The problem at this site is to cover a long, largely greasy surface that is interrupted by polar and charged groups. The target is a tail assembly chaperone from an unclassified Caudoviricetes phage, possibly just one domain of it. It presents a helical stretch rich in leucine, isoleucine and methionine, along with neighboring strands and a loop. The binder is an 89-residue, three-helix miniprotein. All structures and outcomes here are computed predictions, judged at the interface, and none is measured.

Target sequence: MAKIEIELKIDGEKQPIKLPKAKTLDIATIGEISNQVTTHLMNAMVRETADQLAEQNEAEIEAARIEAEQINAEREAE

Starting binder: ESIDDQAEKFAKKFSKELEKQLKKYFDLSKKELKKVLKEFEKNFKKNFKKKMKKFRKIIKIVKKDVEVDDEDLADYYTEKFFKGMDKMN

The predicted pose of the binder on its target:
């Protein structure tokens, strides 16, 4: 059973992404690989953006970020 | 740079990385490899655009005390991240 691993480098730091083990490369497996890669990329971008903004206006920005997550959760529940 | 342009750039970058992994673990013909990578790129662009729209909404809320269009600021932070990813070459 094949193990597929993709390594992301963000500002010189490596972030290994473990992908689902795959015996065949059907459409469902390719979709899952794509979803995993996209999720890791976006999580890294959110973390980097939050860290940068936190250095500038940490208390106010964190409160706004929590509120934004609540709003997005409500829209997805609709 | 638009979300569509960014999606295309990242799809190709990660498609190239996926190609390396597929060649390592699978004995695929050129035709089979091309189909797999094309399907990956299609799914990646779709997922990236959806998540990037969420990301831009978060940035807009975080900058609520800035009463100007946040799209330029969101593009700035997004571009910084993507330039860091470009160094993976």
């Amino acid at each position: 059973m094949a193990k597929i691993e993709i390594e992301l480098k963000i500002d010189g730091e490596k972030q290994p992404i473990k992908l689902p083990k795959a015996k065949t490369l059907d459409i469902a497996t390719i979709g899952e690989i794509s979803n995993q890669v996209t999720t890791h990329l976006m999580n890294a971008m959110v973390r980097e953006t939050a860290d940068q903004l936190a250095e500038q206006n940490e208390a106010e920005i964190e409160a706004a970020r929590i509120e934004a997550e609540q709003i997005n959760a409500e829209r997805e529940a609709e | 740079e638009s979300i569509d342009d960014q999606a295309e750039k990242f799809a190709k970058k990660f498609s190239k990385e996926l190609e390396k992994q597929l060649k390592k673990y699978f004995d695929l013909s050129k035709k089979e490899l091309k189909k797999v990578l094309k399907e990956f790129e299609k799914n990646f662009k779709k997922n990236f655009k959806k998540k990037m729209k969420k990301f831009r909404k978060i940035i807009k809320i975080v900058k609520k005390d800035v009463e100007v269009d946040d799209e330029d600021l969101a593009d700035y932070y997004t571009e910084k991240f993507f330039k860091g990813m470009d160094k993976m070459n």

Each variant is built on and compared with the template, the best design so far.

Leu28→Asn changes a binder loop residue that rests on the target's Leu25. Predicted affinity drops sharply, and the variant has no reliable placement on the target. A polar amide is probably a poor cover for a leucine.

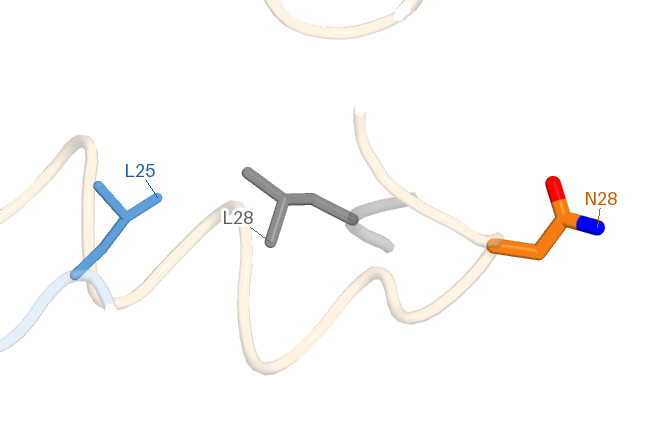
Leu28→Asn by the target's Leu25, with the variant laid onto the template's pose, the old side chain gray, the new one orange and target residues blue. Each close-up shows one of several predicted models, with close polar atoms joined by dashes; the text goes by what most predictions agree on, which may be fewer bonds.

Lys63→Ala shortens a residue in the binder's second helix that has no consistent target contact. Per the model, this probably impairs recognition. Alanine makes no contact either, while the binder's Phe55, Phe81 and Phe82 each lose some packing. The local contacts do not explain the result.

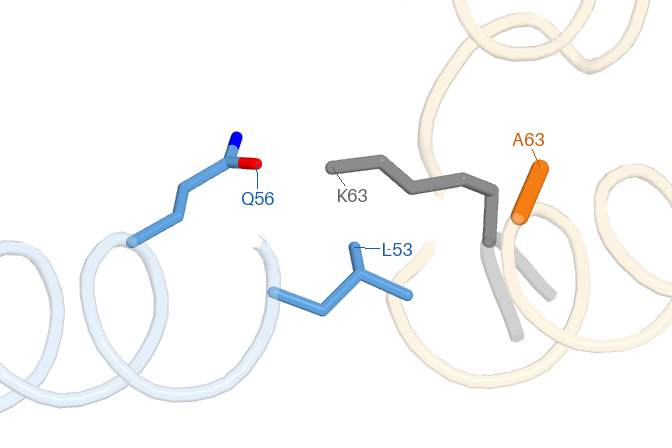
Lys63→Ala with the target's Leu53 and Gln56.

Phe26→Val comes with Tyr77→Phe. The binder's loop phenylalanine touches the target's Ala2 and Leu25, and its third-helix tyrosine touches the target's Thr49, Gln52 and Leu53. In this variant, the modelled interaction weakens. The valine only grazes the target's Ile4, and the new phenylalanine sits on the target's Met45 and Glu48. Lost coverage of the target's Leu25 may matter, but the changes cannot be separated.

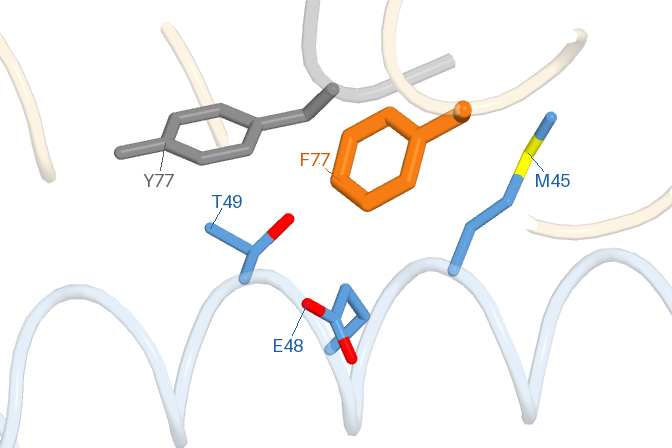
Tyr77→Phe with the target's Met45, Glu48 and Thr49, the old binder laid onto the new pose.

Glu17→Gln neutralizes a first-helix residue that brushes the target's Ile6 and Glu7. Predicted affinity is higher than the template's. The glutamine lies against the target's Lys9 and hydrogen-bonds to its backbone. An amide can donate a hydrogen bond where a carboxylate cannot, and removing a negative charge near the target's Glu7 may also help. This variant becomes the template, with some contacts elsewhere rearranged.

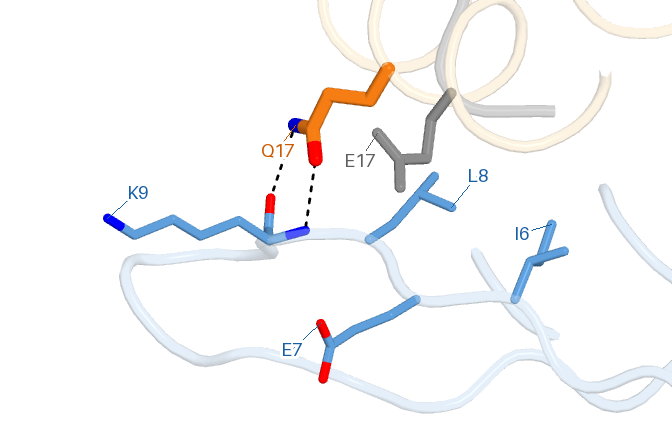
Glu17→Gln with the target's Ile6, Glu7, Leu8 and Lys9.

Phe26→Tyr is paired with Tyr77→Met. The binder's Phe26 now touches the target's Leu19, Lys23 and Leu25, while its Tyr77 covers the target's Ala50, Leu53 and Ala54 and hydrogen-bonds to Asn57. Together, the changes appear binding-neutral in the prediction. The new tyrosine keeps both target leucines, the methionine keeps the target's Ala50 and Leu53, and the binder's Asp70 and Leu73 add packing nearby. Large side chains that preserve the nonpolar contacts seem acceptable, though the template stays unchanged.

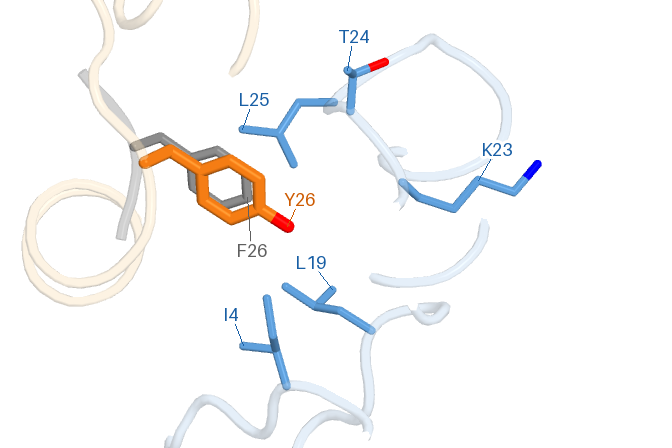
Phe26→Tyr with the target's Ile4, Leu19, Lys23, Thr24 and Leu25.

Leu18→Tyr and Lys51→Met replace a first-helix leucine on the target's Ile33 and a second-helix lysine on the target's Thr38 and Met42. Computed binding is far weaker than the template's. No dependable pose emerges. The tyrosine may be too bulky for the leucine's space, but either change could be responsible.

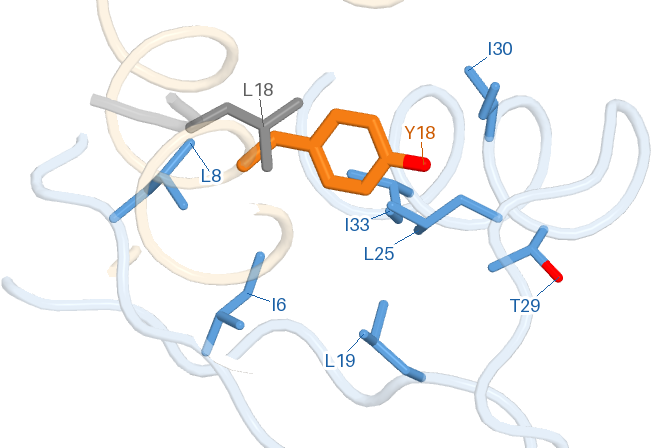
Leu18→Tyr among target residues including Leu25, Ile30 and Ile33, with the variant laid onto the template's pose.

Phe14→Trp accompanies Tyr77→Ser. The binder's first-helix phenylalanine sits among the target's Leu8, Ile10, Val37 and Leu41, and its tyrosine lies on the target's Ala50, Leu53 and Ala54, bonding to Asn57. Predicted affinity falls steeply. Tryptophan trades the target's Leu8 for Lys9, while serine loses steady contact altogether. Uncovering the helical patch is a plausible cause, although the larger ring may contribute.

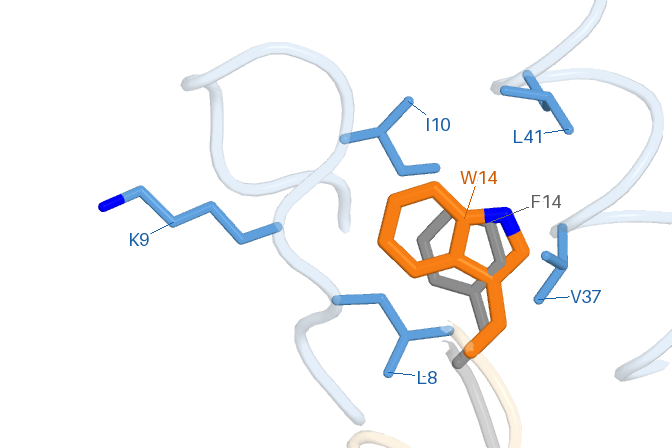
Phe14→Trp with the target's Leu8, Lys9, Ile10, Val37 and Leu41.

Glu39→Asp shortens a second-helix residue that leans on the target's Ile30. The model suggests that this impairs recognition. Aspartate only skims the target's Ile27 and Ile30, and new hydrogen bonds from the binder's Lys51 do not compensate. With the charge unchanged, shorter reach or aspartate's poorer fit in helices may be the cost.

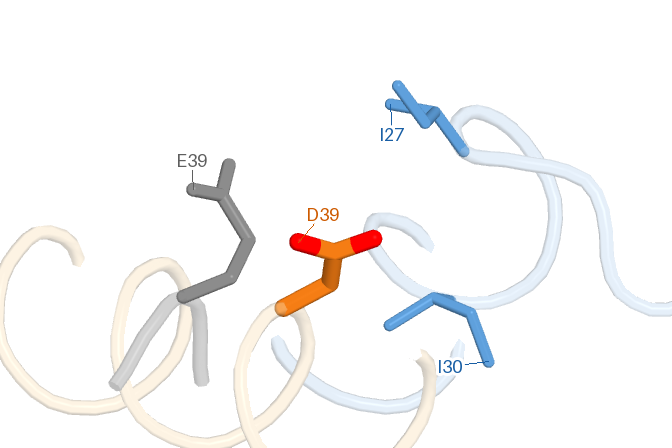
Glu39→Asp with the target's Ile27 and Ile30.

Leu28→Phe puts a ring in place of the binder leucine that touches the target's Leu25. The predicted interaction is weakened. Phenylalanine keeps that contact, but the binder's Val36 loses its own contact with the same leucine. The ring may simply displace a neighbor from the shared surface.

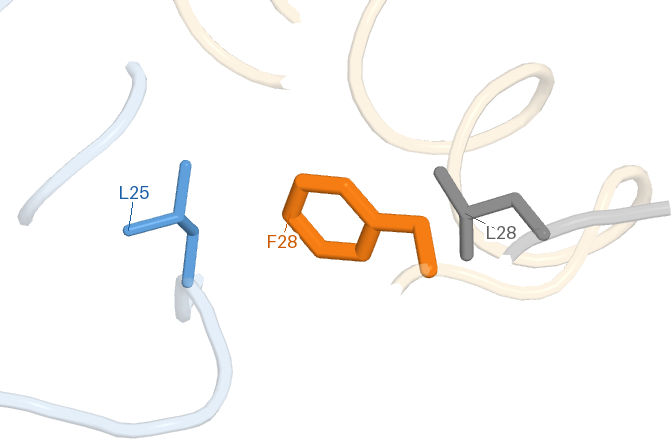
Leu28→Phe with the target's Leu25.

Phe40→Pro and Phe48→Asn both alter the binder's second helix. The first ring covers the target's Ile33, Ser34 and Val37, and the second covers its Leu41, Met42 and Met45. Expected affinity is much lower than the template's, and the binder finds no convincing pose. Proline tends to break helices and asparagine offers little nonpolar surface, so either could do the damage.

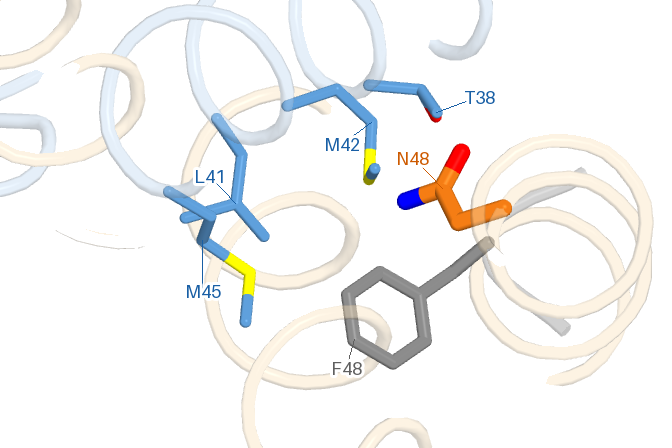
Phe48→Asn with the target's Thr38, Leu41, Met42 and Met45, the variant laid onto the template's pose.

Ile59→Leu and Lys63→Tyr change second-helix residues that touch the target's Thr49 and, in this template, Leu53, respectively. As a pair, they appear to disfavor modelled binding. The leucine hardly reaches the target's Thr49, while the tyrosine spans both target residues. The ring apparently does not make up for the looser leucine, though neither change is tested alone.

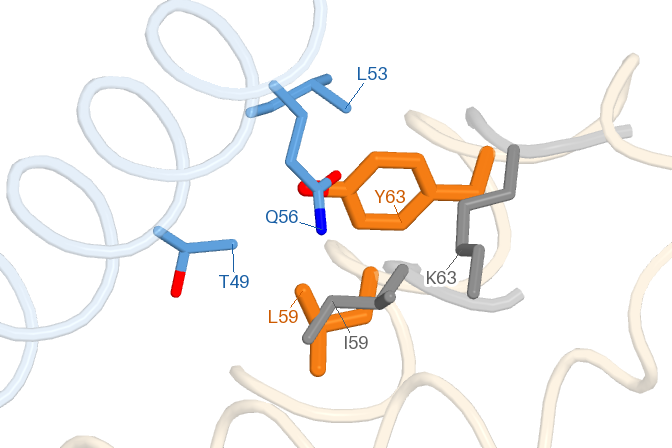
Lys63→Tyr and Ile59→Leu with the target's Thr49, Leu53 and Gln56.

Glu39→Ile makes the binder residue on the target's Ile30 nonpolar. This variant's predicted binding is weaker than the template's. Isoleucine retains the contact, so lost packing is no explanation. Both it and aspartate are shorter and less helix-friendly than glutamate, which could account for both results.

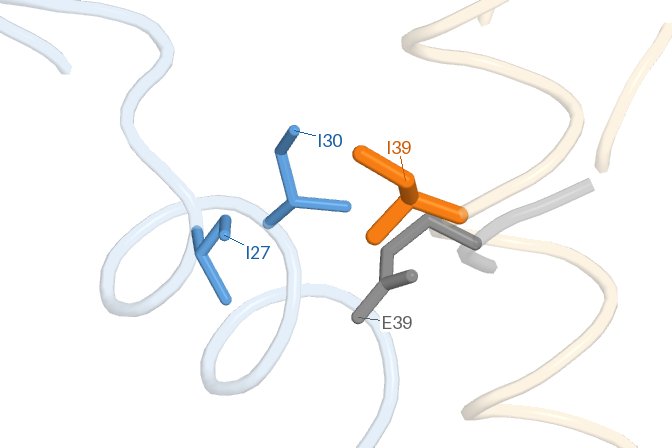
Glu39→Ile with the target's Ile27 and Ile30.

Leu28→Phe returns alongside Glu67→Ile. The binder's leucine touches the target's Leu25, and the glutamate, in the loop after the second helix, has no lasting contact. Predicted affinity rises. The ring covers the target's Thr24 and Leu25, and the isoleucine lightly touches the target's Asn57 and Ile61. Since Leu28→Phe alone fares worse on the same template, Glu67→Ile makes the difference, though it may need the ring. Removing a charge near the target's acidic helix end may matter more than the faint contact. Both changes enter the template.

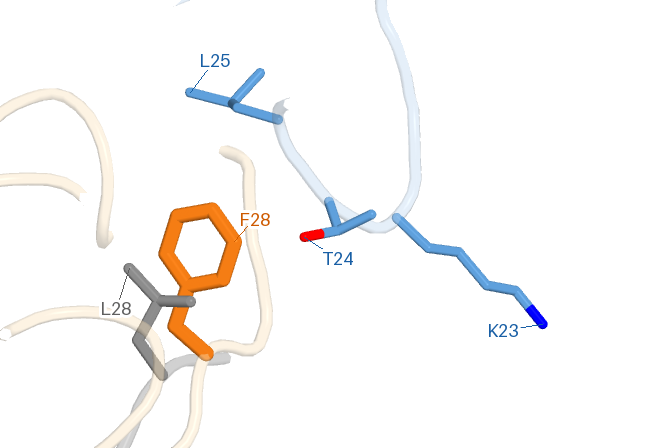
Leu28→Phe with the target's Lys23, Thr24 and Leu25.

Tyr77→Asp replaces the binder ring lying on the target's Ala50, Leu53 and Ala54. Per the model, this probably impairs recognition severely. Aspartate makes no stable contact, and packing at the distant strands rearranges too. Like serine, it seems too short and polar for a patch that methionine can cover.

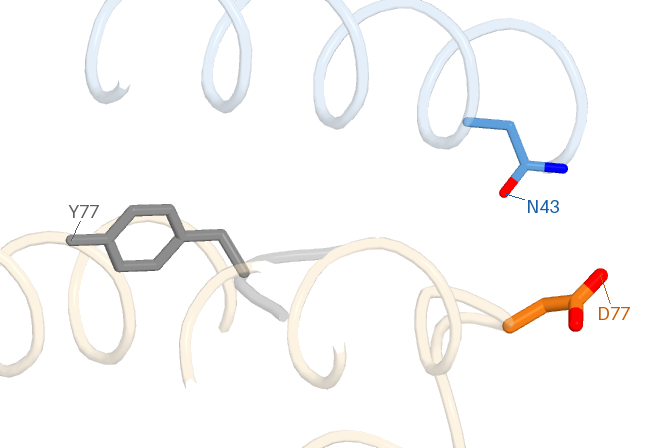
Tyr77→Asp with the target's Asn43, the old binder laid onto the new pose.

Lys51→Gln changes the binder side chain that lies across the target's Thr38 and Met42. The computed interaction weakens. Glutamine retains only the methionine contact. Lysine's long hydrocarbon stem probably serves as packing, and its charge may also suit this acidic target.

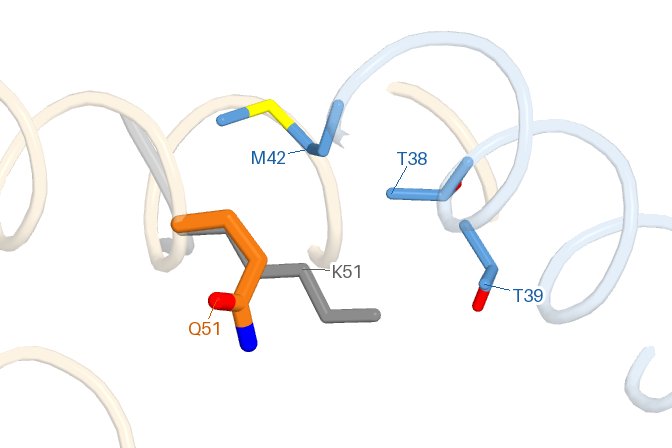
Lys51→Gln with the target's Thr38, Thr39 and Met42.

Tyr25→Phe removes the hydroxyl from a first-helix ring on the target's Ile4 and Ile6. Predicted affinity is lower than the template's. The ring keeps both partners, although the binder's Phe14 loses the target's Leu41. The hydroxyl bonds to the backbone of the target's Glu5 in some other variants but not in the template, so the reason is uncertain.

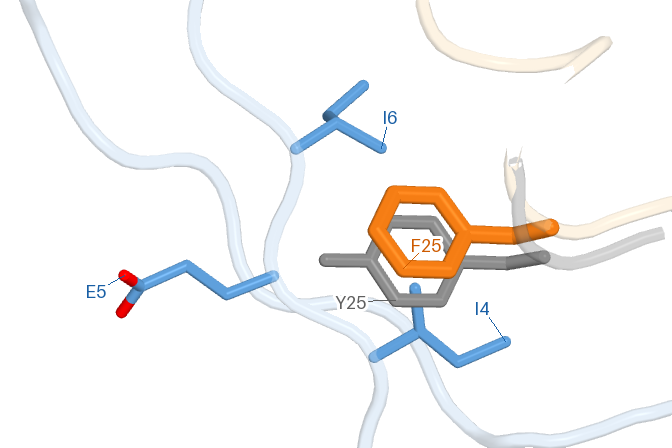
Tyr25→Phe with the target's Ile4, Glu5 and Ile6.

Phe14→Leu is combined with Tyr77→Phe. The binder's Phe14 touches the target's Leu8, Ile10, Val37 and Leu41, and its Tyr77 touches the target's Ala50, Leu53 and Ala54. Together, the changes appear to disfavor binding in the model. Leucine reaches only the target's Ile10 and Val37, and the new ring moves onto the target's Val46, Ala50 and Leu53. An underfilled pocket is plausible, but the blame cannot be assigned.

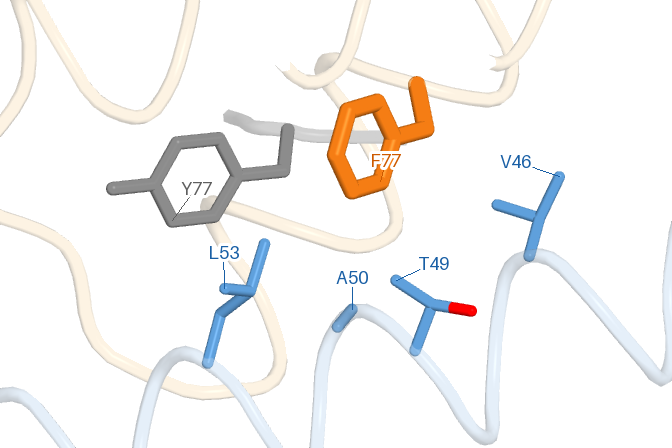
Tyr77→Phe with the target's Val46, Thr49, Ala50 and Leu53, the old binder laid onto the new pose.

Lys63→Trp comes with Phe81→Thr. The binder's lysine touches the target's Leu53, and its third-helix phenylalanine covers the target's Val46, Thr49, Ala50 and Leu53. Modelled binding is weaker than the template's. The pose shifts, leaving tryptophan in glancing contact with the target's Leu53 and Gln56, and threonine with its Thr49 and Gln52. Losing the ring may unseat the third helix, though the tryptophan could share responsibility.

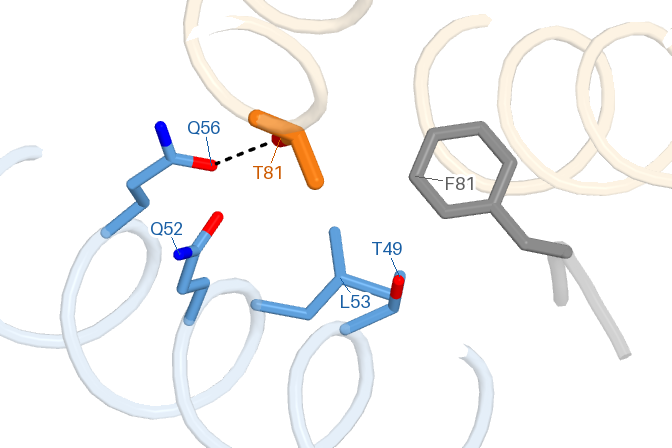
Phe81→Thr with the target's Thr49, Gln52, Leu53 and Gln56, the old binder laid onto the new pose.

Phe81→Tyr adds a hydroxyl to the binder ring on the target's Val46, Thr49, Ala50 and Leu53. Predicted affinity goes down. Of these partners, tyrosine keeps only Val46. As with threonine, the spot seems to prefer a large, wholly nonpolar side chain.

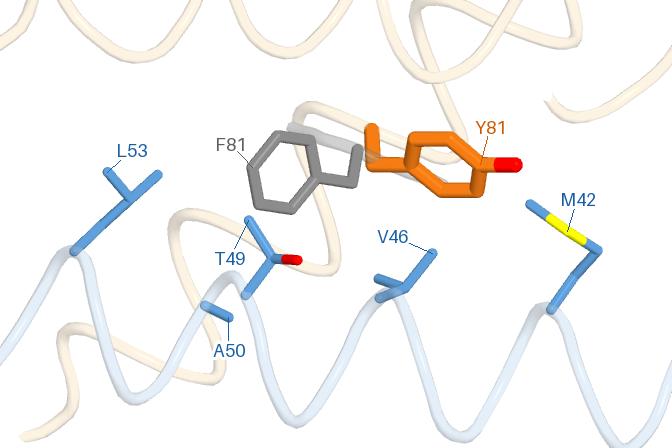
Phe81→Tyr with the target's Met42, Val46, Thr49, Ala50 and Leu53.

The best design overall carries Glu17→Gln, Leu28→Phe and Glu67→Ile. It is predicted to bind far better than the starting binder, with a confidently modelled interface.

Final binder: ESIDDQAEKFAKKFSKQLEKQLKKYFDFSKKELKKVLKEFEKNFKKNFKKKMKKFRKIIKIVKKDVIVDDEDLADYYTEKFFKGMDKMN

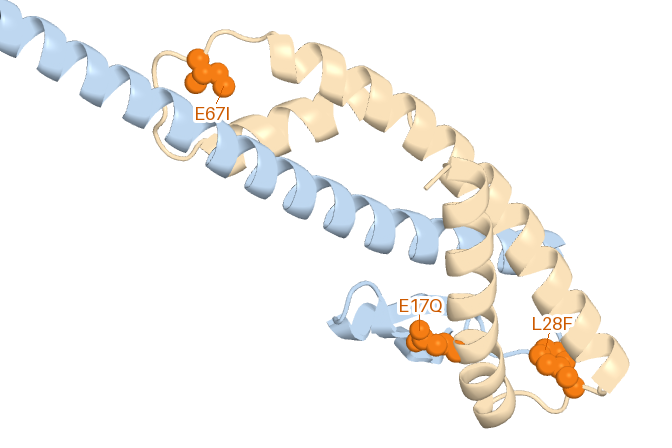
The final complex, with the target pale blue, the binder pale orange and the side chains that differ from the start as orange spheres.

The predictions favor continuous nonpolar cover along the target's helical face, from Ile30 to Ala54. The binder supplies it mainly through Phe14, Phe40, Phe44, Phe48, Met52, Phe55, Tyr77 and Phe81, although not all are tested individually. Binder position 81 does best with phenylalanine, and position 77 needs a large side chain, with methionine tolerated in one pairing. At the target's strands, the predictions favor the binder's Tyr25 for packing and its Gln17 for a backbone hydrogen bond. The target's Leu25 wants nonpolar neighbors at binder positions 26 and 28, with phenylalanine at 28 favored only alongside the binder's Ile67. The binder's long, charged Glu39, Lys51 and Lys63 outperform every variant that replaces them. The things to avoid are short polar residues on the greasy patches, proline in the contacting helix, and extra bulk or hydroxyls where a side chain already fits.